The target is a GIY-YIG domain-containing protein, or possibly one domain of it: MRNKRDTYVYELFDSRKIVYIGITDDLERREQEHLGEGKKFTSIRTMSPKLTKESALEREDERISQYQKGHNGRTPKYNKK

The starting binder is a nanobody, numbered sequentially along its chain: QVQLVESGGGLVQPGGSLRLSCAASGFTSSIDNMYWVRQAPGKGPEWLSHMYLKDGTTKYTDSVKGRFTISRDNAKNTLYLQMNSLKPDDTAVYYCVALSLKKGTVDYWGQGTQVTVSS

Predicted structure:
């Protein structure tokens, strides 16, 4: 399978608190999708340059694990547990 | 609009060190973040390290934390990656990447520099 670099790892913030960690190929579209789903947040920020989807998934997993280490094993508010 | 040129790669023995440089030119004031990313043959790009240019905050992937150090010389618009305690698994093409958030999130990549760790 071809691995094009098209995927950002990003975080949603409610003020200074991370509420979601995810991946997307389009930050603006994904932000609108989250708003349409009723999530409450003040900003979306990319935490990576464009990576392949596989590499972005790996980085996303690492970022979630890093968050869990600082939050008694819990994921961000809007991530599944 | 932004050009990045990496240098400093080469052949080094396990346990050795290398310092990579990334010279940035063009509209460098538009850059918000800089990164080091590597790609080994047959593998996808691996994000290694990240610097926020606003305040100099740095972050690292777990596999290089404590061995690699990202730094920047603002006067020369040059990003560095000091790589110590190199292992054969560090063999890859290393890319410097700059991200601009001021123009609808654009990333700029250098051509890469080869690092080979082998006895």
């Amino acid at each position: 399978m071809r691995n094009k670099r098209d995927t950002y790892v990003y975080e949603l913030f409610d003020s200074r608190k991370i509420v979601y960690i995810g991946i997307t190929d389009d930050l603006e579209r994904r932000e609108q999708e989250h708003l349409g789903e009723g999530k409450k947040f003040t900003s979306i920020r990319t935490m990576s340059p464009k990576l392949t989807k596989e590499s972005a998934l790996e980085r996303e997993d690492e970022r979630i694990s890093q968050y869990q280490k600082g939050h008694n094993g819990r994921t961000p508010k809007y991530n599944k547990k | 609009q932004v050009q990045l040129v990496e240098s400093g790669g080469g052949l080094v023995q396990p346990g050795g060190s290398l310092r990579l440089s990334c010279a940035a030119s063009g509209f460098t004031s538009s850059i918000d973040n800089m990164y080091w990313v590597r790609q080994a043959p047959g593998k996808g790009p691996e994000w290694l390290s990240h610097m926020y240019l606003k305040d100099g905050t740095t972050k690292y992937t777990d596999s290089v934390k404590g061995r690699f150090t990202i730094s920047r010389d603002n006067a020369k618009n040059t990003l560095y990656l000091q790589m110590n305690s190199l292992k054969p698994d560090d063999t890859a093409v290393y890319y410097c990447v700059a991200l601009s958030l001021k123009k609808g999130t654009v990333d700029y990549w250098g051509q890469g520099t080869q690092v080979t760790v082998s006895s």

All structures and binding changes here come from a computational model, not from measurement.

Would you expect H50->S + Y52->W + T105->L + D107->S to destabilise the starting complex? Yes, it is likely much less stable, so the start remains our baseline. In the binder's CDR2, H50 lies against target M47 and Y52 grazes it. In CDR3, T105 rests on target Y8, while D107 touches target P49 and K50 and hydrogen-bonds to the K50 backbone. The variant has no reliable pose, and this step cannot tell us which mutation is responsible.

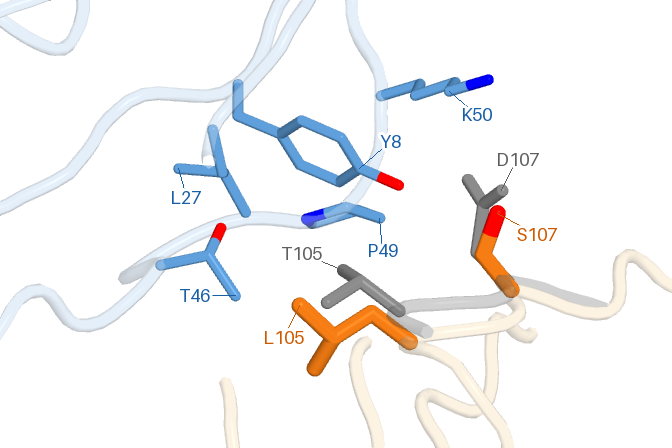
T105->L and D107->S on the baseline pose near target Y8, P49 and K50, with old side chains gray, new ones orange and target residues blue. The close-ups each come from a single predicted structure, whose polar contacts are dashed; the discussion ignores those that don't recur across predictions.

Would D107->S alone hurt how this binder sticks to the target? Yes, it is predicted to hurt badly, and we discard it. This one mutation is enough to leave the pose uncertain. Serine is shorter than aspartate and uncharged, so it probably cannot maintain the hold on the target's K50 backbone.

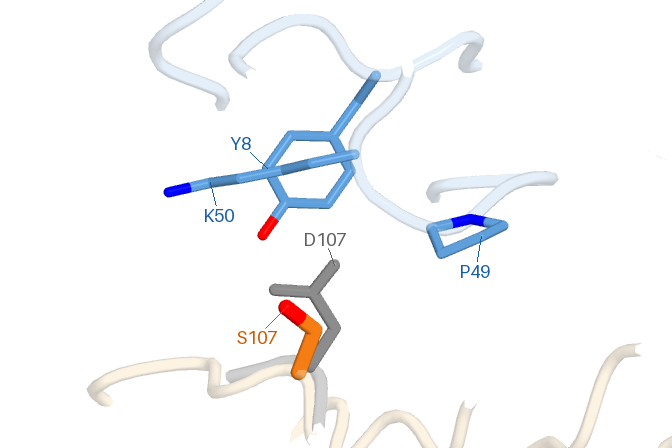
D107->S on the baseline pose, with target Y8, P49 and K50.

For binding, is the L99->V variant an upgrade or a downgrade? A predicted upgrade, and it becomes the baseline. In CDR3, leucine leans on target T46, whereas valine sits against target P49. The binder's N33 and Y35 also gain hydrogen bonds to T46, suggesting that the smaller side chain lets CDR1 settle against that target strand.

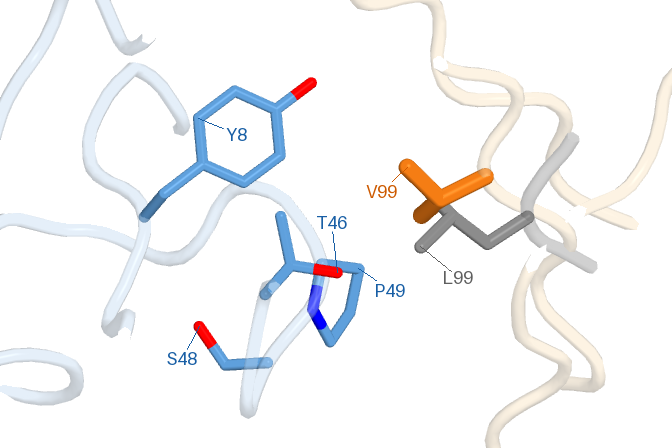
L99->V beside target T46, S48 and P49.

Is Y35->S + Y52->F predicted to give the better binder? No, a far worse one, with no dependable pose, so the baseline stands. The binder's Y35 covers target M47, S48 and P49 and hydrogen-bonds to T46 and S48, while its Y52 rests on target R45. Phenylalanine keeps a ring and serine does not, which makes position 35 the likelier culprit, though the pair cannot prove it.

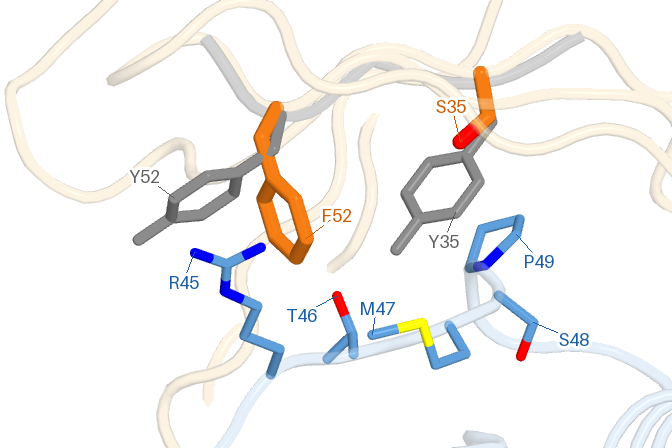
Y35->S and Y52->F on the baseline pose, along target R45 to P49.

Would you expect G104->P to destabilise the complex? No, it is likely stabilised, and we carry the proline forward. This CDR3 glycine makes a backbone hydrogen bond to target E28, which proline only brushes. The binder's Y60 and D62 also lose hydrogen bonds to target Q66. The contacts do not explain the gain, but proline may stiffen the loop in a useful shape.

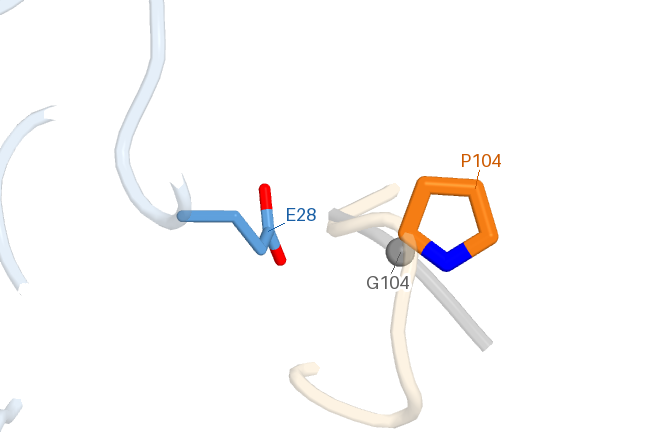
G104->P beside target E28.

Would H50->Y + V99->Q hurt binding? No, the pair should help, actually, and both join the baseline. Tyrosine lies against target M47 as histidine does, and glutamine trades valine's contact with target P49 for a hydrogen bond to the target's S48 backbone. The binder's framework gains hydrogen bonds from W47 to the target's M47 backbone and from Y60 to target Q66, while CDR1 loses its bonds to target T46. Neither mutation can take the credit on this evidence.

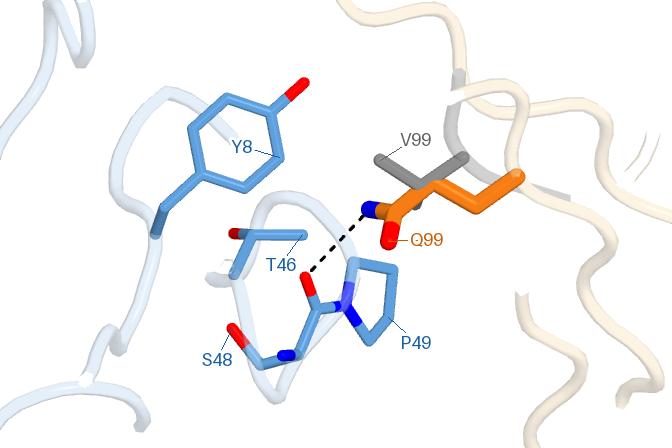
V99->Q beside target T46, S48 and P49.

Is the reversal Y50->H an upgrade or a downgrade? A predicted downgrade, so tyrosine stays. Both rings contact target M47. With histidine, the binder's N33 and Q99 gain hydrogen bonds to target T46, but W47 and Y60 lose the ones they just made. In this background, the larger ring seems to seat the framework better.

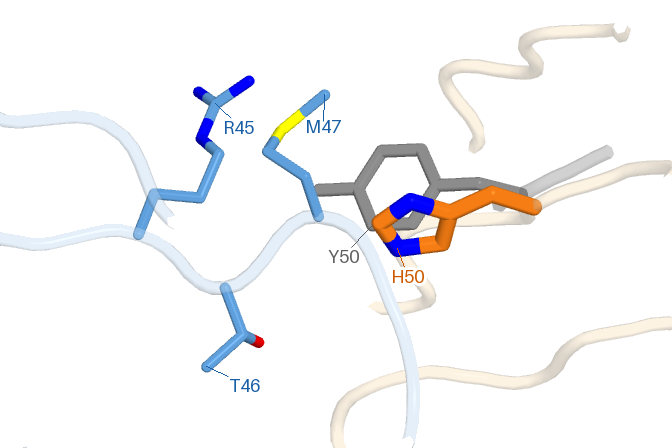
Y50->H beside target R45, T46 and M47.

Is the D32->Y + Y52->D variant predicted to be the better binder? No, it is predicted to be far worse, and we set it aside. The binder's D32, in CDR1, has no lasting target contact, and its Y52 only skims target R45. Such light contacts do not explain why the variant has no trustworthy pose.

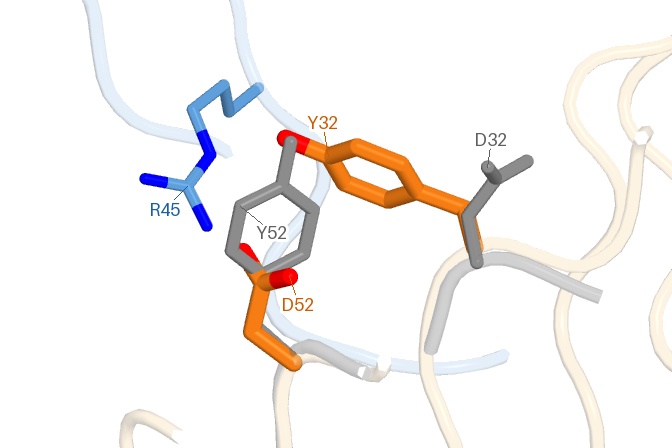
Y52->D and D32->Y on the baseline pose, with target R45.

Would you expect Y52->D by itself to destabilise the complex? Yes, likely severely, and the baseline is unchanged. An aspartate near target R45 sounds attractive, yet the pose is again unresolved. This mutation suffices for the loss in this background, perhaps through an effect on the shape of CDR2.

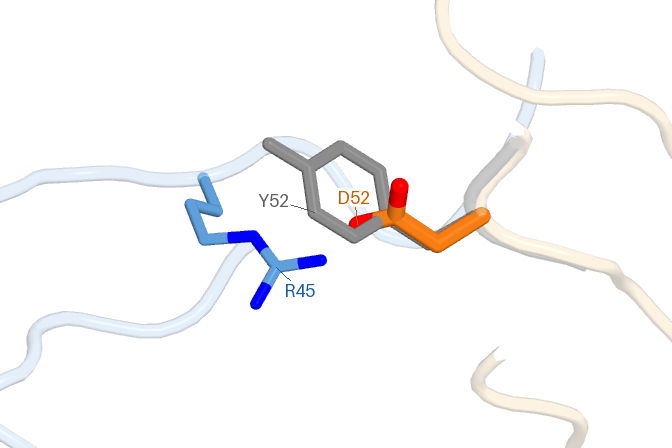
Y52->D on the baseline pose, with target R45.

Would D107->Y hurt how the binder sticks? Yes, it is predicted to hurt greatly, so we drop it. Aspartate touches target P49 and hydrogen-bonds to the K50 backbone, whereas the tyrosine variant finds no convincing pose. Since small serine and bulky tyrosine both fare poorly, the acidic group may be what matters.

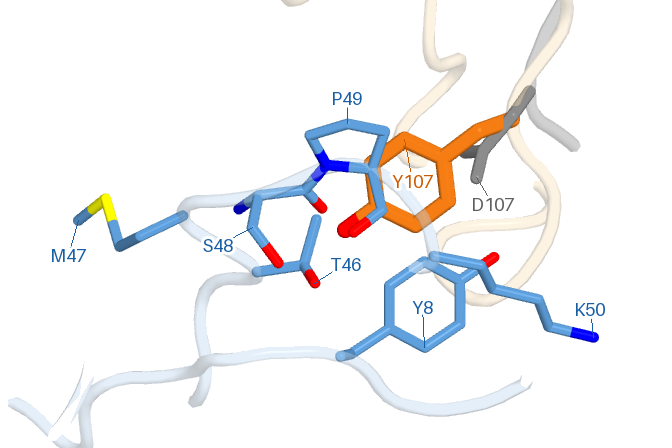
D107->Y on the baseline pose, near target Y8, P49 and K50.

Is Y35->W + L101->E + K103->S + D107->L an upgrade or a downgrade? A steep predicted downgrade, and none of it is kept. The binder's L101 and K103 merely graze target T46 and E28, respectively, but Y35 and D107 hydrogen-bond to the backbone of the target's S48 to K50 loop. Disturbing those two plausibly explains the uncertain pose, although no mutation is isolated.

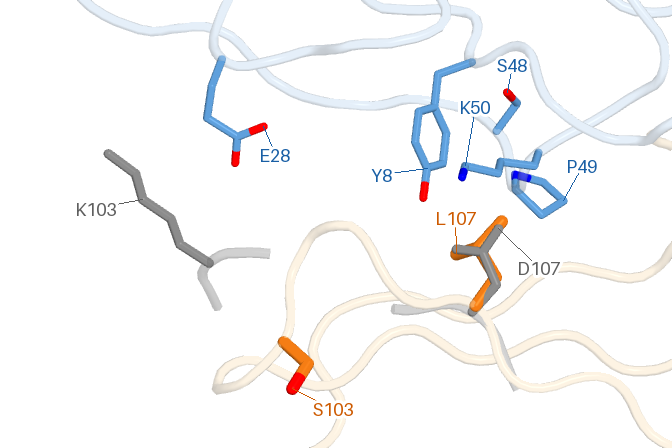
D107->L and K103->S on the baseline pose, with target E28, P49 and K50.

Is Y50->A + Q99->Y predicted to bind better? No, far worse, so we keep the baseline. Alanine removes the ring lying on target M47, and tyrosine replaces the amide bonded to the target's S48 backbone. A gap at one site or crowding at the other could explain why no clear pose emerges.

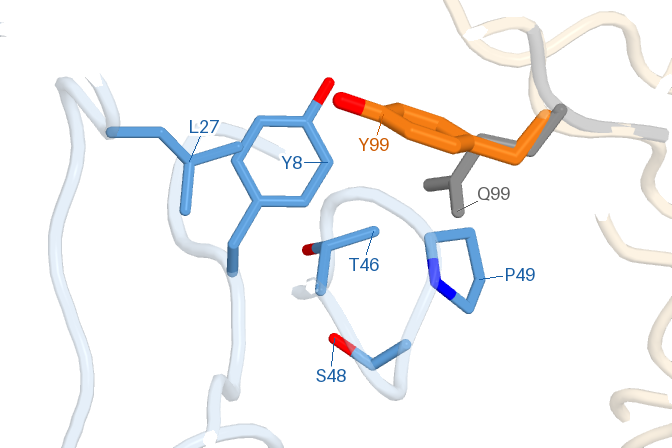
Q99->Y on the baseline pose, near target T46, S48 and P49.

Would you expect Y35->R + Y52->H + K103->R + T105->N to destabilise the complex? Yes, likely by a wide margin, and the variant is dropped. The binder's Y52 and K103 have only glancing contacts, T105 rests on target Y8, and Y35 spans target M47 to P49. Arginine at 35 would put a positive charge against a largely nonpolar patch, one possible reason among several for the lack of a settled pose.

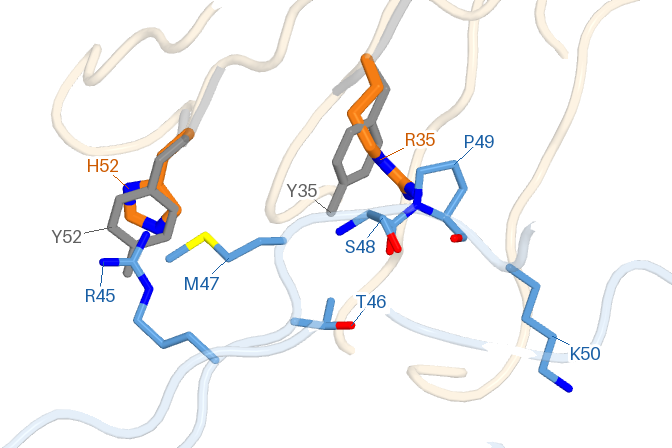
Y35->R and Y52->H on the baseline pose, along target R45 to K50.

Would V97->F hurt binding? Yes, the predicted harm is large, and valine stays. At the base of CDR3, it fits against target P49, as do the binder's Y35 and D107. The variant cannot be placed reliably, probably because this shared space has no room for phenylalanine.

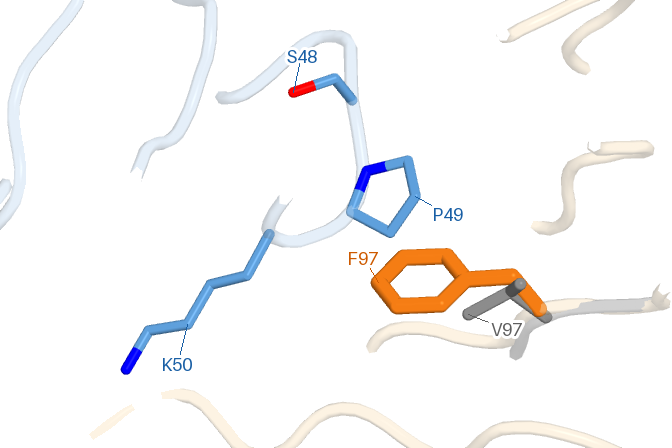
V97->F on the baseline pose, with target S48, P49 and K50.

Is Y50->F + Y52->R + K59->T + Q99->E an upgrade or a downgrade? A large predicted downgrade, with no firm pose, so the baseline holds. Removing the binder's K59 should ease repulsion from target R63. However, arginine at 52 would approach target R45, position 50 loses its hydroxyl beside target M47, and glutamate cannot donate a hydrogen bond to the target's S48 backbone as glutamine can. We cannot separate these effects.

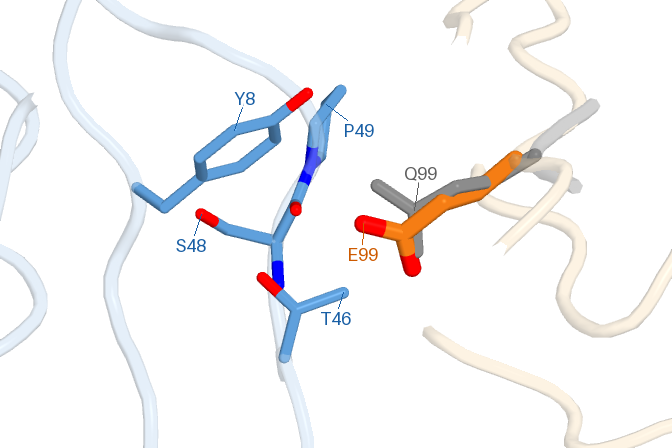
Q99->E on the baseline pose, near target T46, S48 and P49.

Is the Y35->A variant predicted to be the better binder? No, a much poorer one, and tyrosine is retained. Alanine can neither cover target M47, S48 and P49 nor reach the S48 backbone, and the pose becomes doubtful. Here the change at 35 is isolated, supporting the idea that this tyrosine is an anchor.

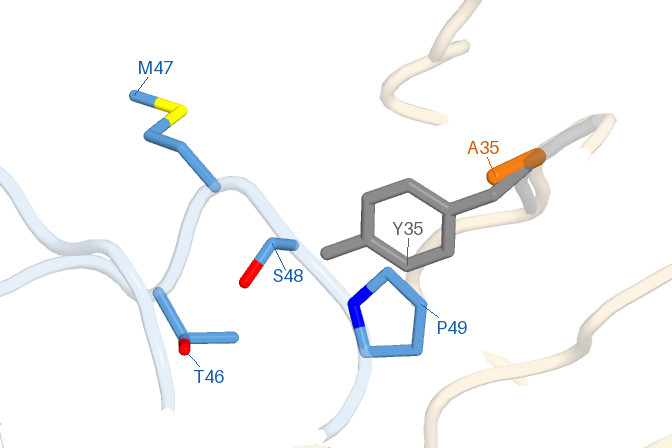
Y35->A on the baseline pose, along target T46 to P49.

Would you expect D32->Y + Y50->H + Y52->D + D107->E to destabilise the complex? No, it is likely stabilised, and all four enter the baseline. Glutamate at 107 keeps the hydrogen bond to the target's K50 backbone, lies against P49 and K50, and reaches target R5 to form a salt bridge. The binder's H50 still touches target M47, while Y32 and D52 make no lasting contact. Its Q99 gains a hydrogen bond to target T46, and T105 stops packing against target Y8. The other three mutations all appeared in losing variants, so the longer acid is a tempting explanation, but it is not tested alone.

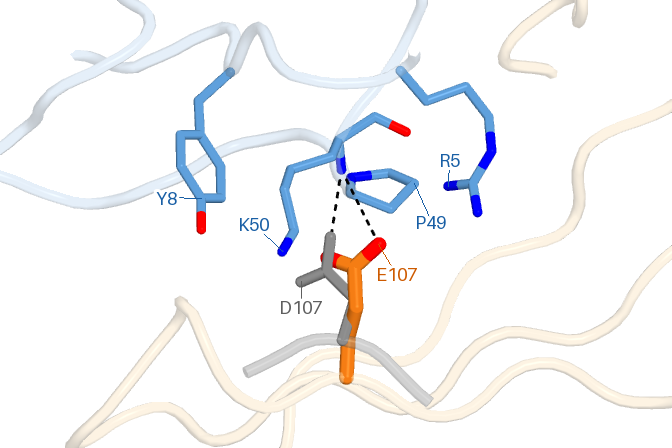
D107->E with target R5, Y8, P49 and K50.

Would N33->D hurt how this binder sticks? Yes, it is predicted to hurt a great deal, and we reject it. This CDR1 asparagine just brushes target T46. With aspartate, that contact disappears and the binder adopts a different pose. So faint a contact hardly explains the change, though the new charge may sit poorly near the binder's own D52.

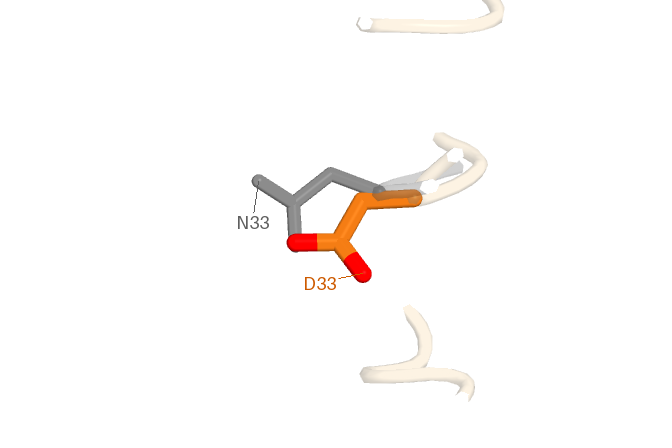
N33->D, with the old binder laid onto the new pose and no target residue close enough to draw.

Is Y35->Q + E107->K an upgrade or a downgrade? A major predicted downgrade, leaving the baseline in place. Glutamine removes the ring covering target M47 to P49, and lysine puts a positive charge where glutamate pairs with target R5. Either could account for the absence of a credible pose.

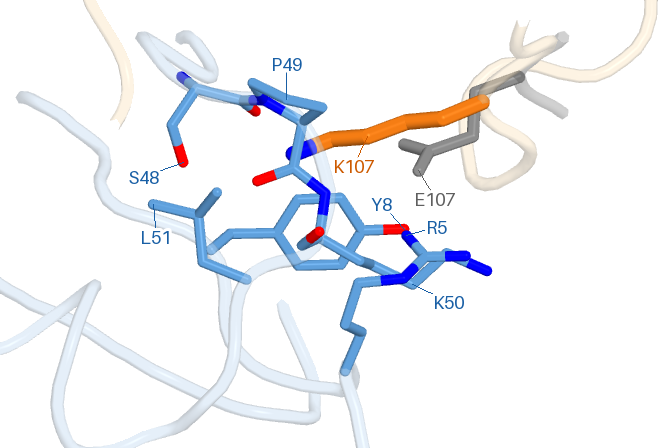
E107->K on the baseline pose, near target R5, P49 and K50.

The best design overall carries D32->Y + Y52->D + L99->Q + G104->P + D107->E, with histidine back at 50. It is predicted to bind far better than the start, with a confidently modelled interface: QVQLVESGGGLVQPGGSLRLSCAASGFTSSIYNMYWVRQAPGKGPEWLSHMDLKDGTTKYTDSVKGRFTISRDNAKNTLYLQMNSLKPDDTAVYYCVAQSLKKPTVEYWGQGTQVTVSS

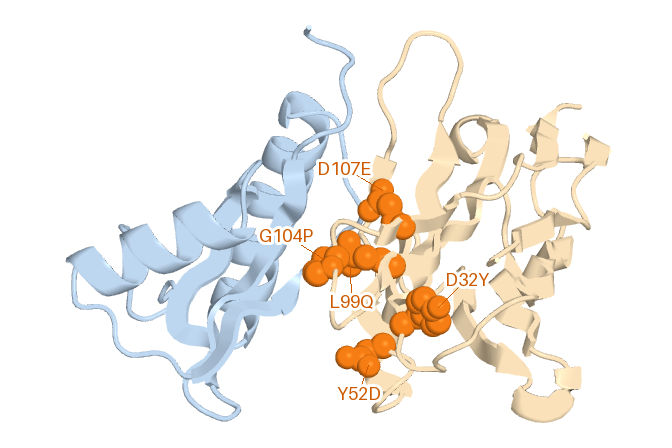
The whole final complex, with the target pale blue, the binder pale orange and side chains that differ from the start as orange spheres.

What, then, does this target want? The predictions favor a close fit around its T46 to K50 stretch. On the binder, that means tyrosine at 35, compact valine at 97 against target P49, and a ring at 50 against target M47. Position 107 favors an acid, with glutamate reaching both target R5 and the K50 backbone. At 99, valine improves on leucine, and the best design uses glutamine to hydrogen-bond to target T46 and S48. Proline is favored at 104, where it finally rests on target L27 and T46.

The binder's framework supplies the rest of the modelled interface, though none of it is mutated here. W47 and W109 flank the same target stretch, P45 meets target L51, T52 and S55, and Y60 to D62 engage the target helix bearing E62, Q66 and K69.

The predictions argue against losing the tyrosine at 35, adding bulk at 97, removing the acid at 107 or introducing one at 33. Positions 50 and 52 depend on their company: H50 and D52 each lower predicted binding alone, yet both belong to the best design.